The target is a transcriptional regulator of the MarR family from Pseudomonadota, one of a large group of bacterial proteins that bind DNA and control gene expression. The binder is a minibinder, a small helical protein of 80 residues. Everything said here about binding, from the contacts to the outcomes, comes from computed structure predictions and not from experiments.

Target sequence: MTDTTAVIEKLERELAFFARRLEAVHRKRGYPLERAHYLLLLQLREGPASVTDLAHHLDLDDSTVTRQIAAMQRRRLIRRVKNPADGRSTLIERTRLGAESAETMRLARLGRIETLFGAWKQTDREKFAQMLAQVNLALSDSLKEMTEELPSPSPRPRAPRSKPARQRKAKPQKE

Starting binder sequence: DLREWKRFLEANLKDLAQEAEKSGNPIEFLLQFLKVQRRAVEAIEDDEDDEEFKAEKEKLLDKLEKAIEEAEEEARRRRR

Predicted complex (target, then binder):
């Protein structure tokens, strides 16, 4: 019978180191794209998308994506185009530089994955990929629950009015 | 700018050669990477007023062309 506490402790440690080491590898490789910009460009592979759609797919708020878009536009990785379905709105589209930069980085990252798991049996790589996908799905669900639990920013100053509602008090405010 | 691309290319060529040996098409994978890298560098706009930039970009493209030619030659040798 496996000691559940020991396994949970090992998972916590391994996940913490995994996240840190992935970030360190990204910084040490000197990729020409920041990770956030790369992920945005990957989302645009299938065609232009709105800021709202990009934020949705990336689990980011619109203001964060808007700032990333502004930075990427200055680097000429993307451009704004009119929405053919609604000429009053704009979509984000990759430039040739953006598309080729993202593809270069994607191939380099795939090569690193081949190296990292090169000695594994194919069935073990498949199992790990499936388990990792399950973890990522659970994390995505958890992030969405945390966002939905936060009240919409109450725009109006009121000496606490409103929607008090009843919740379990996750109220981490100060002021 | 171009220094980022040079550093990136140099840092990744050894790793990609190793991955290429483990794939079903080892040299073809490296060749694909080099050709995509060439297209990315070609997509960087020239700065007409910066002769050093233009010279550095041309040197990087020449280095990529040479690497592509070497990989193509190696691919022909291994096709057997």
């Amino acid at each position: 019978m496996t000691d559940t506490t020991a396994v949970i402790e090992k998972l916590e440690r391994e996940l913490a180191f995994f996240a840190r080491r992935l970030e360190a590898v990204h910084r040490k490789r000197g990729y020409p794209l920041e990770r956030a910009h790369y992920l945005l460009l990957l989302q645009l592979r299938e065609g232009p998308a709105s800021v709202t759609d990009l934020a949705h797919h990336l689990d980011l708020d619109d203001s964060t994506v808007t700032r990333q878009i502004a930075a990427m536009q200055r680097r000429r990785l993307i451009r704004r185009v009119k929405n053919p379905a609604d000429g009053r709105s704009t979509l984000i589209e990759r430039t040739r530089l953006g598309a080729e930069s993202a593809e270069t980085m994607r191939l380099a990252r795939l090569g690193r994955i081949e190296t990292l798991f090169g000695a594994w049996k194919q069935t073990d790589r498949e199992k790990f990929a499936q388990m990792l996908a399950q973890v990522n799905l659970a994390l995505s669900d958890s992030l969405k629950e945390m966002t939905e639990e936060l009240p919409s920013p109450s725009p109006r100053p009121r000496a606490p009015r409103s929607k008090p509602a009843r919740q379990r008090k996750a109220k981490p405010q100060k002021e | 700018d171009l220094r980022e691309w040079k550093r990136f290319l140099e840092a990744n060529l050894k790793d990609l050669a190793q991955e290429a040996e483990k794939s079903g098409n080892p040299i073809e994978f490296l060749l694909q990477f080099l050709k995509v890298q060439r297209r990315a560098v070609e997509a960087i706009e020239d700065d007409e007023d910066d002769e050093e930039f233009k010279a550095e970009k041309e040197k990087l493209l020449d280095k990529l062309e040479k690497a592509i030619e070497e990989a193509e030659e190696e691919a022909r040798r291994r096709r057997r």

The site on the target is mostly helical. One long stretch runs from R96 to T115, with a loop at G30, Y31 and P32 beside it and two arginines, R75 and R76, at one end. It mixes greasy surface (L97, L107, A108, L110) with charge: arginines at R29, R96 and R112, acids at E100, E103 and E114.

The starting binder meets this site with two helices. On helix 1, binder W5 and F8 lie against the target's P32 and T104, and binder D15 forms a salt bridge with target R29. On helix 2, binder F29, Q32, F33 and V36 cover target L107, while binder R39, E42 and E45 pair with target E100, R96 and R76. This was the first current lead.

## Round 1: S23Y

S23 sits near the end of the binder's helix 1, where it made only slight contact with target E114. The mutation swapped this small polar residue for a large aromatic one.

Predicted affinity was about level with the lead, so S23 stayed. Y23 made only a glancing contact with target G118, and binder N12 gained a hydrogen bond to target R112 while binder F33 lost its contact with target T104. The new ring probably changed little because it found little surface to cover.

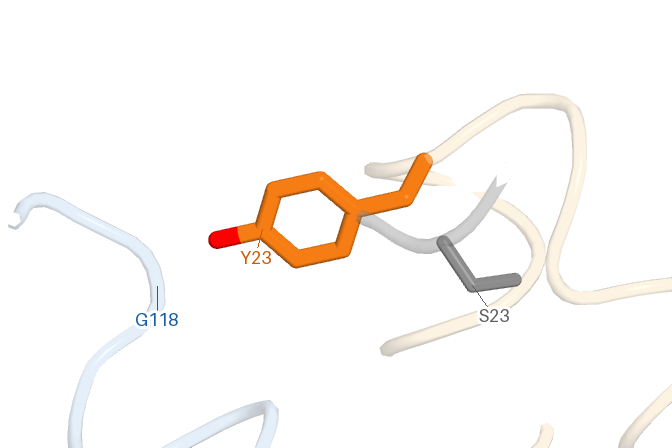
Close-up of S23Y near target G118, with the old side chain in gray, the new one in orange and the target's residues in blue. These views use one predicted model apiece and draw its polar contacts as dashes; the description keeps to bonds found in a majority of the models.

## Round 2: A43I

A43 is on the binder's helix 2, its small side chain against target R96 and L97. Isoleucine is also greasy, but much bulkier.

The calculation disfavored the mutation, and A43 was kept. No reliable placement was predicted for I43, so its contacts cannot be read. The likeliest reason is size: the space beside R96 and L97 may suit alanine but not a larger side chain.

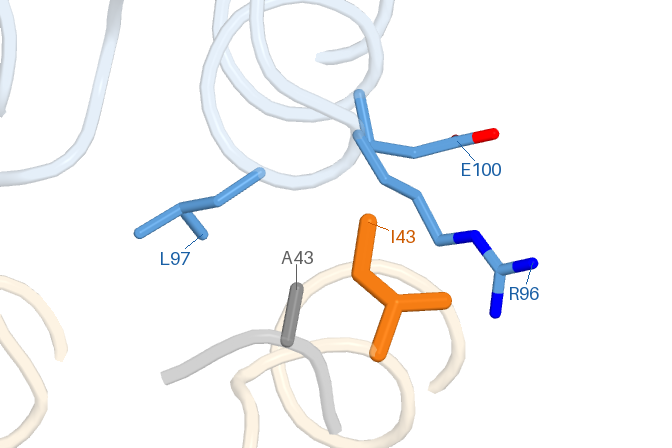
Close-up of A43I beside target R96, L97 and E100.

## Round 3: E19K

On helix 1, binder E19 rested against target E114 and T115 and hydrogen-bonded to T115. Lysine reverses its charge.

Computed binding neither rose nor fell appreciably, and the lead kept E19. K19 still hydrogen-bonded to target T115 and added a bond to the backbone of target G111, but the salt bridge between binder D15 and target R29 disappeared. The gain and the loss may have roughly cancelled.

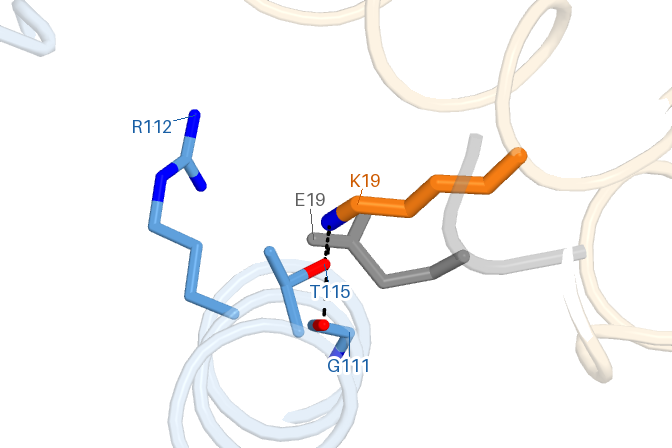
Close-up of E19K near target G111, R112 and T115.

## Round 4: A40P

A40 lies in the middle of the binder's helix 2, against target E100. Proline is still small, but it is a poor fit for the middle of a helix.

The modelled interaction got weaker, and A40 remained in the lead. P40 had no dependable predicted position. Proline probably disturbed the helix that carries many of the binder's contacts.

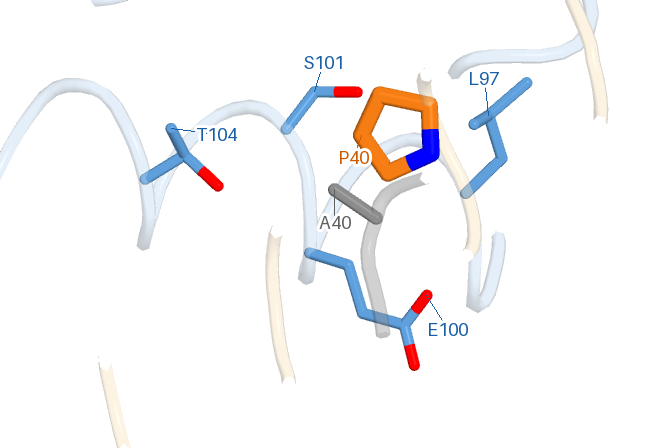
Close-up of A40P near target L97, E100, S101 and T104.

## Round 5: F29Y + F33H + V36A

These three mutations fall on the face of helix 2 that meets the target. Binder F29 lay against target L107, L110 and G111; F33 against T104 and A108; V36 against E103, T104 and L107. Together they made the face more polar and less bulky.

The set was favored by the calculation and became the current lead. Y29 now made slight contact with target G111 and E114, H33 lay against target L107, and A36 formed a hydrogen bond to target T104 through its backbone. Binder E19 lost its hydrogen bond to target T115, and binder Q37 its contact with T104. A smaller residue at 36 may have let the helix backbone approach T104, but the three changes came together and none can be credited alone.

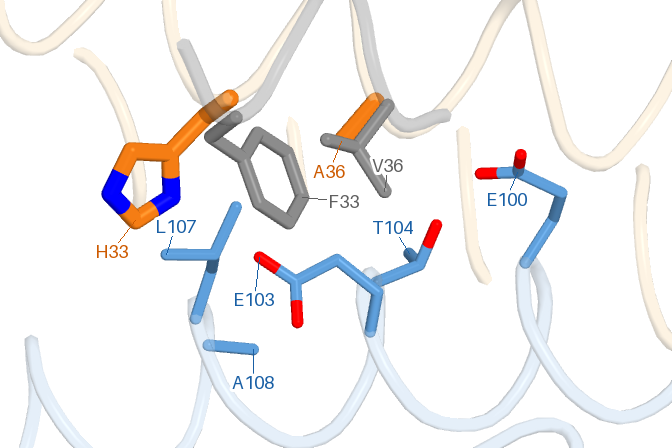
Close-up of V36A and F33H near target E100, E103, T104, L107 and A108.

## Round 6: Q37A

Next to A36 on helix 2, binder Q37 touched target T104 only lightly. Alanine removes most of its side chain.

Predicted affinity increased, and A37 joined the lead. Its backbone now hydrogen-bonded to target T104, binder N12 bonded to the backbone of target R29, and binder Y29 settled against target L110 and E114. Binder E19 lost its contact with target G111. Trimming a side chain that did little may have allowed a closer fit.

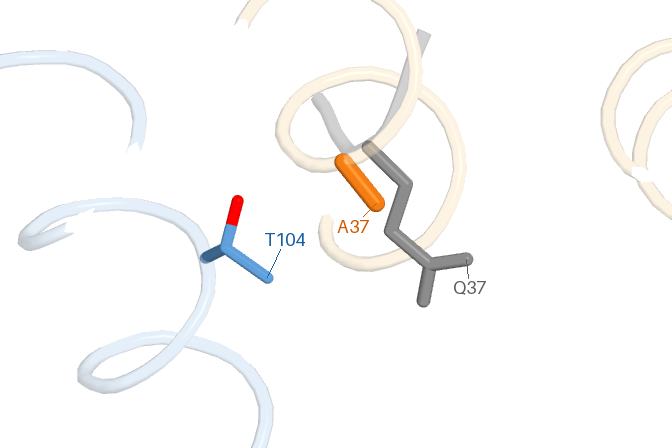
Close-up of Q37A near target T104.

## Round 7: P26N + Y29F + Q32D + A37Y

Binder P26, in the loop between the helices, had no steady contact with the target. Y29 lay against target L110, G111 and E114, Q32 against target L107, and A37 gave the backbone hydrogen bond to target T104. The mutations altered the loop, removed the hydroxyl from Y29, shortened and charged position 32, and put a large ring at 37.

There was a large predicted loss, and all four were dropped. None of the new residues had a trustworthy placement, so the contacts cannot say which was to blame. Crowding by Y37 is one possibility.

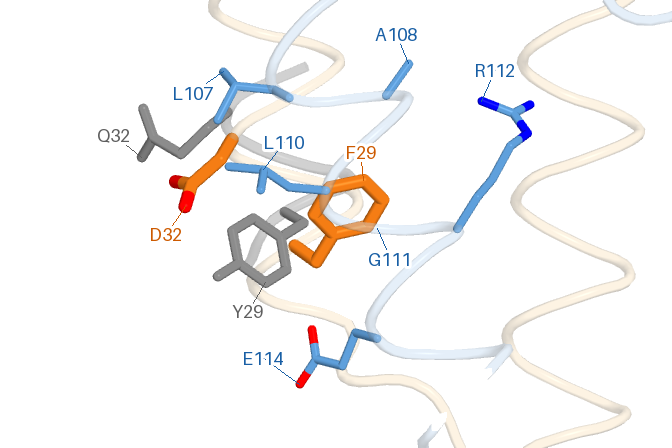
Close-up of Y29F and Q32D near target L107, A108, L110, G111, R112 and E114.

## Round 8: A43I

This mutation had been tried on the starting binder; here it was made on a lead with a changed helix 2. Binder A43 still sat against target R96 and L97.

Computed binding went down sharply, and the lead kept A43. Again I43 could not be placed with any assurance. The bulk of isoleucine remains the simplest explanation.

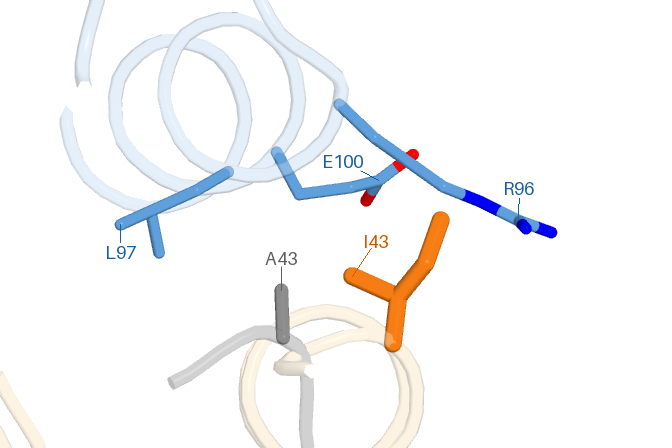
Close-up of A43I beside target R96, L97 and E100 in the later lead.

## Round 9: E19K + G24P + E73A

In this lead, binder E19 formed a salt bridge with target R29. Binder G24, in the loop, and E73, on helix 3, had no steady contact with the target.

The combination was disfavored, and the lead did not change. K19 lay against target G111 and R112 but brought a positive charge close to target R29. Binder F8 gained contact with target T104 and A108, while N12 lost its bond to R29 and Y29 its contacts with L110 and G111. Repulsion between K19 and R29 may have contributed, though G24P and E73A cannot be ruled out.

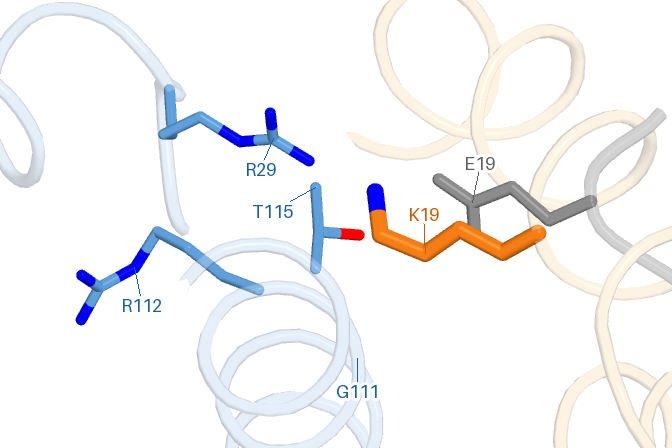
Close-up of E19K near target R29, G111, R112 and T115.

## Round 10: A11I + N12T + E19G + A71V

Three of these mutations are on helix 1. Binder A11 had no steady contact, N12 hydrogen-bonded to the backbone of target R29, and E19 held its salt bridge with R29. A71, on helix 3, did not touch the target.

The calculation put this version level with the lead, which stayed in place. I11 now lay against target R29, but T12 and G19 made no steady contact, and binder H33 lost its hydrogen bond to the backbone of target T104. Binder F8, P26 and I44 picked up contacts with target T104, G111 and L97. New greasy contacts may have made up for lost polar ones.

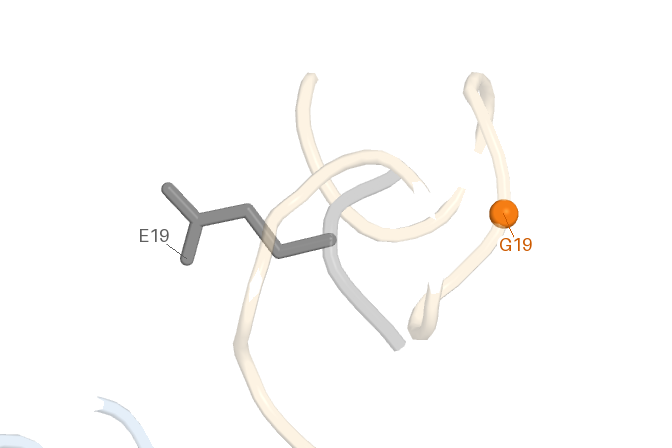
Close-up of E19G, where no target residue is close enough to be drawn.

## Round 11: E19K

Here the charge reversal was made alone on the same lead, in which binder E19 paired with target R29.

The modelled interaction weakened, and E19 stayed. K19 hydrogen-bonded to target T115, and binder F8 gained contact with target T104, but the salt bridge with R29 was gone. Losing that attraction between opposite charges is the likely cause, and would fit the milder result in round 3, where E19 had no such bridge to lose.

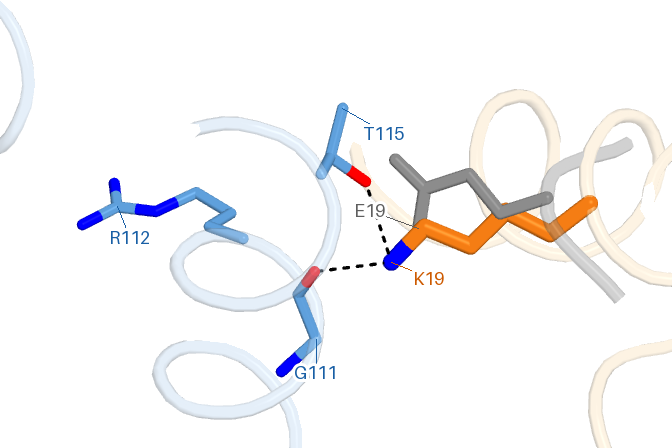
Close-up of E19K alone near target G111, R112 and T115.

## Round 12: D15E + L16F + N25K + Q32E

Binder D15 held a salt bridge with target R29, and its neighbor L16 only grazed target R112. N25, in the loop, made slight contact with target E114, and Q32 lay against target L107. The mutations lengthened an acid, enlarged a greasy residue, and added a positive charge at 25 and a negative one at 32.

A predicted gain followed, and all four entered the lead. E15 now bridged to both target R29 and R112, F16 lay against target A108 and G111, and E32 kept its contact with L107. K25 had no steady contact, N12 lost its bond to R29, and binder E28 came close to the like-charged target E114. The longer acid and larger ring plausibly helped, but the set does not separate them.

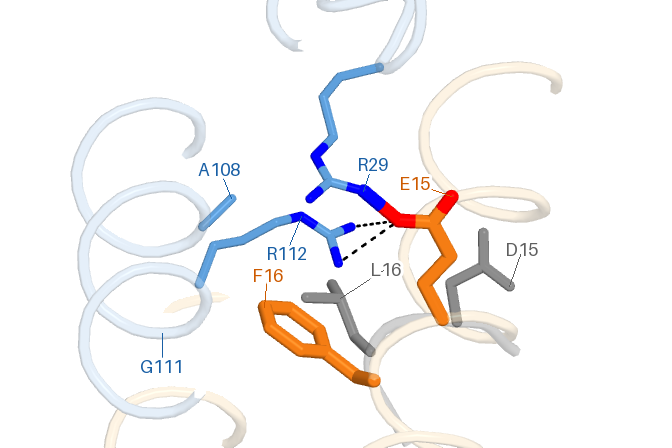
Close-up of D15E and L16F near target R29, A108, G111 and R112.

## Round 13: A40T

Binder A40 still lay against target E100. Threonine is slightly larger and brings a hydroxyl.

Computed binding went up, and T40 was carried forward. Its side chain hydrogen-bonded to the backbone of target E100 and S101 and to target T104, while also resting against E100 and S101. As the only change, it can take the credit, probably through these added polar contacts.

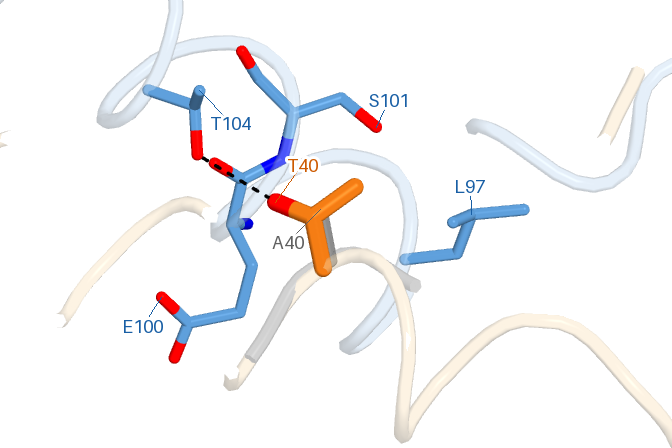
Close-up of A40T near target L97, E100, S101 and T104.

## Round 14: S23Y

The tyrosine of round 1 was now placed on the updated lead, where binder S23 had no steady contact with the target.

Predicted affinity decreased greatly, and S23 was retained. Yet Y23 lay against target T115, binder E19 gained a salt bridge with target R112, and K25 gained hydrogen bonds to target G111 and T115. Binder F16 lost its contact with R112, and E19 its contact with T115. These modest losses do not explain so large a drop.

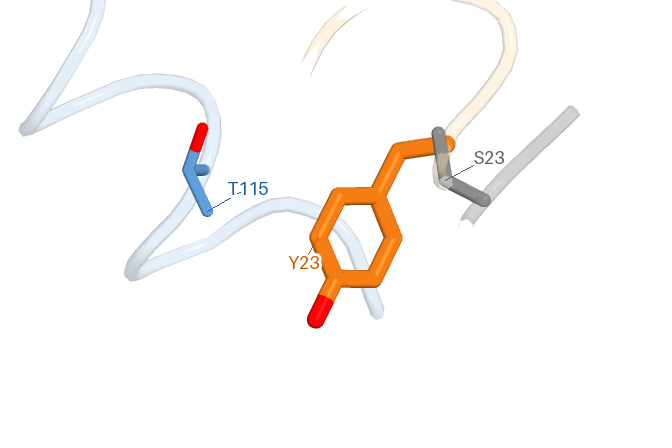
Close-up of S23Y near target T115.

## Round 15: P26L + T40W + A43I

Binder P26 made slight contact with target E114, T40 held its hydrogen bonds to target E100, S101 and T104, and A43 sat against target R96 and L97. All three replacements are large and greasy.

The calculation strongly disfavored the set, and the lead was unchanged. None of the new side chains was placed reliably. Bulk at 40 and 43, along with the loss of T40's hydroxyl, is a plausible cause, though the shares cannot be separated.

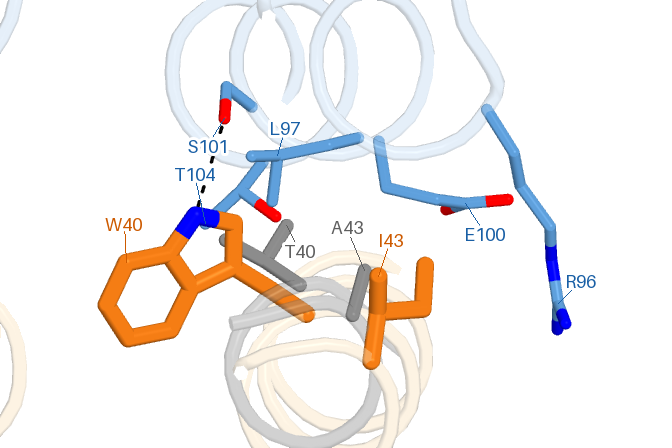
Close-up of T40W and A43I near target R96, L97, E100, S101 and T104.

## The final binder

The lead from round 13 was the overall best, with predicted binding far above that of the starting binder.

Final binder sequence: DLREWKRFLEANLKEFAQEAEKSGKPIEYLLEHLKAARRTVEAIEDDEDDEEFKAEKEKLLDKLEKAIEEAEEEARRRRR

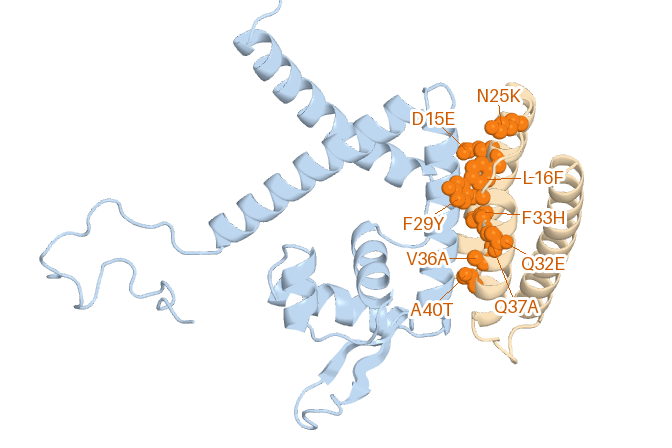
The whole final complex, with the target in pale blue, the binder in pale orange and the side chains that differ from the start as orange spheres.

## What this target wants from a binder

The predictions favor a helix 2 that lies close to the target. Small residues suit binder positions 36 and 37, where the backbone hydrogen-bonds to target T104, though the change at 36 was never tested alone. Position 40 favors threonine, small and able to hydrogen-bond; proline was disfavored there, as was a set containing tryptophan. Position 43 favors alanine, since isoleucine lost ground each time it appeared.

On helix 1, the target's arginines call for acids. Binder position 15 pairs with R29, and glutamate also reaches R112. At 19, glutamate is the safer choice over lysine once it pairs with R29, although glycine passed without loss in a mixed set. An aromatic residue at 16 covers A108 and G111, with its own share of the gain unproven. Serine at 23 is best left alone, for reasons the contacts do not show.

Binder W5 and F8 supply greasy contact near P32, while R39, E42 and E45 match target E100, R96 and R76 with opposite charges. These were never varied, so their importance is inferred from contacts alone. Above all, the predictions warn against bulk where helix 2 runs close to the target, and against positive charge beside R29.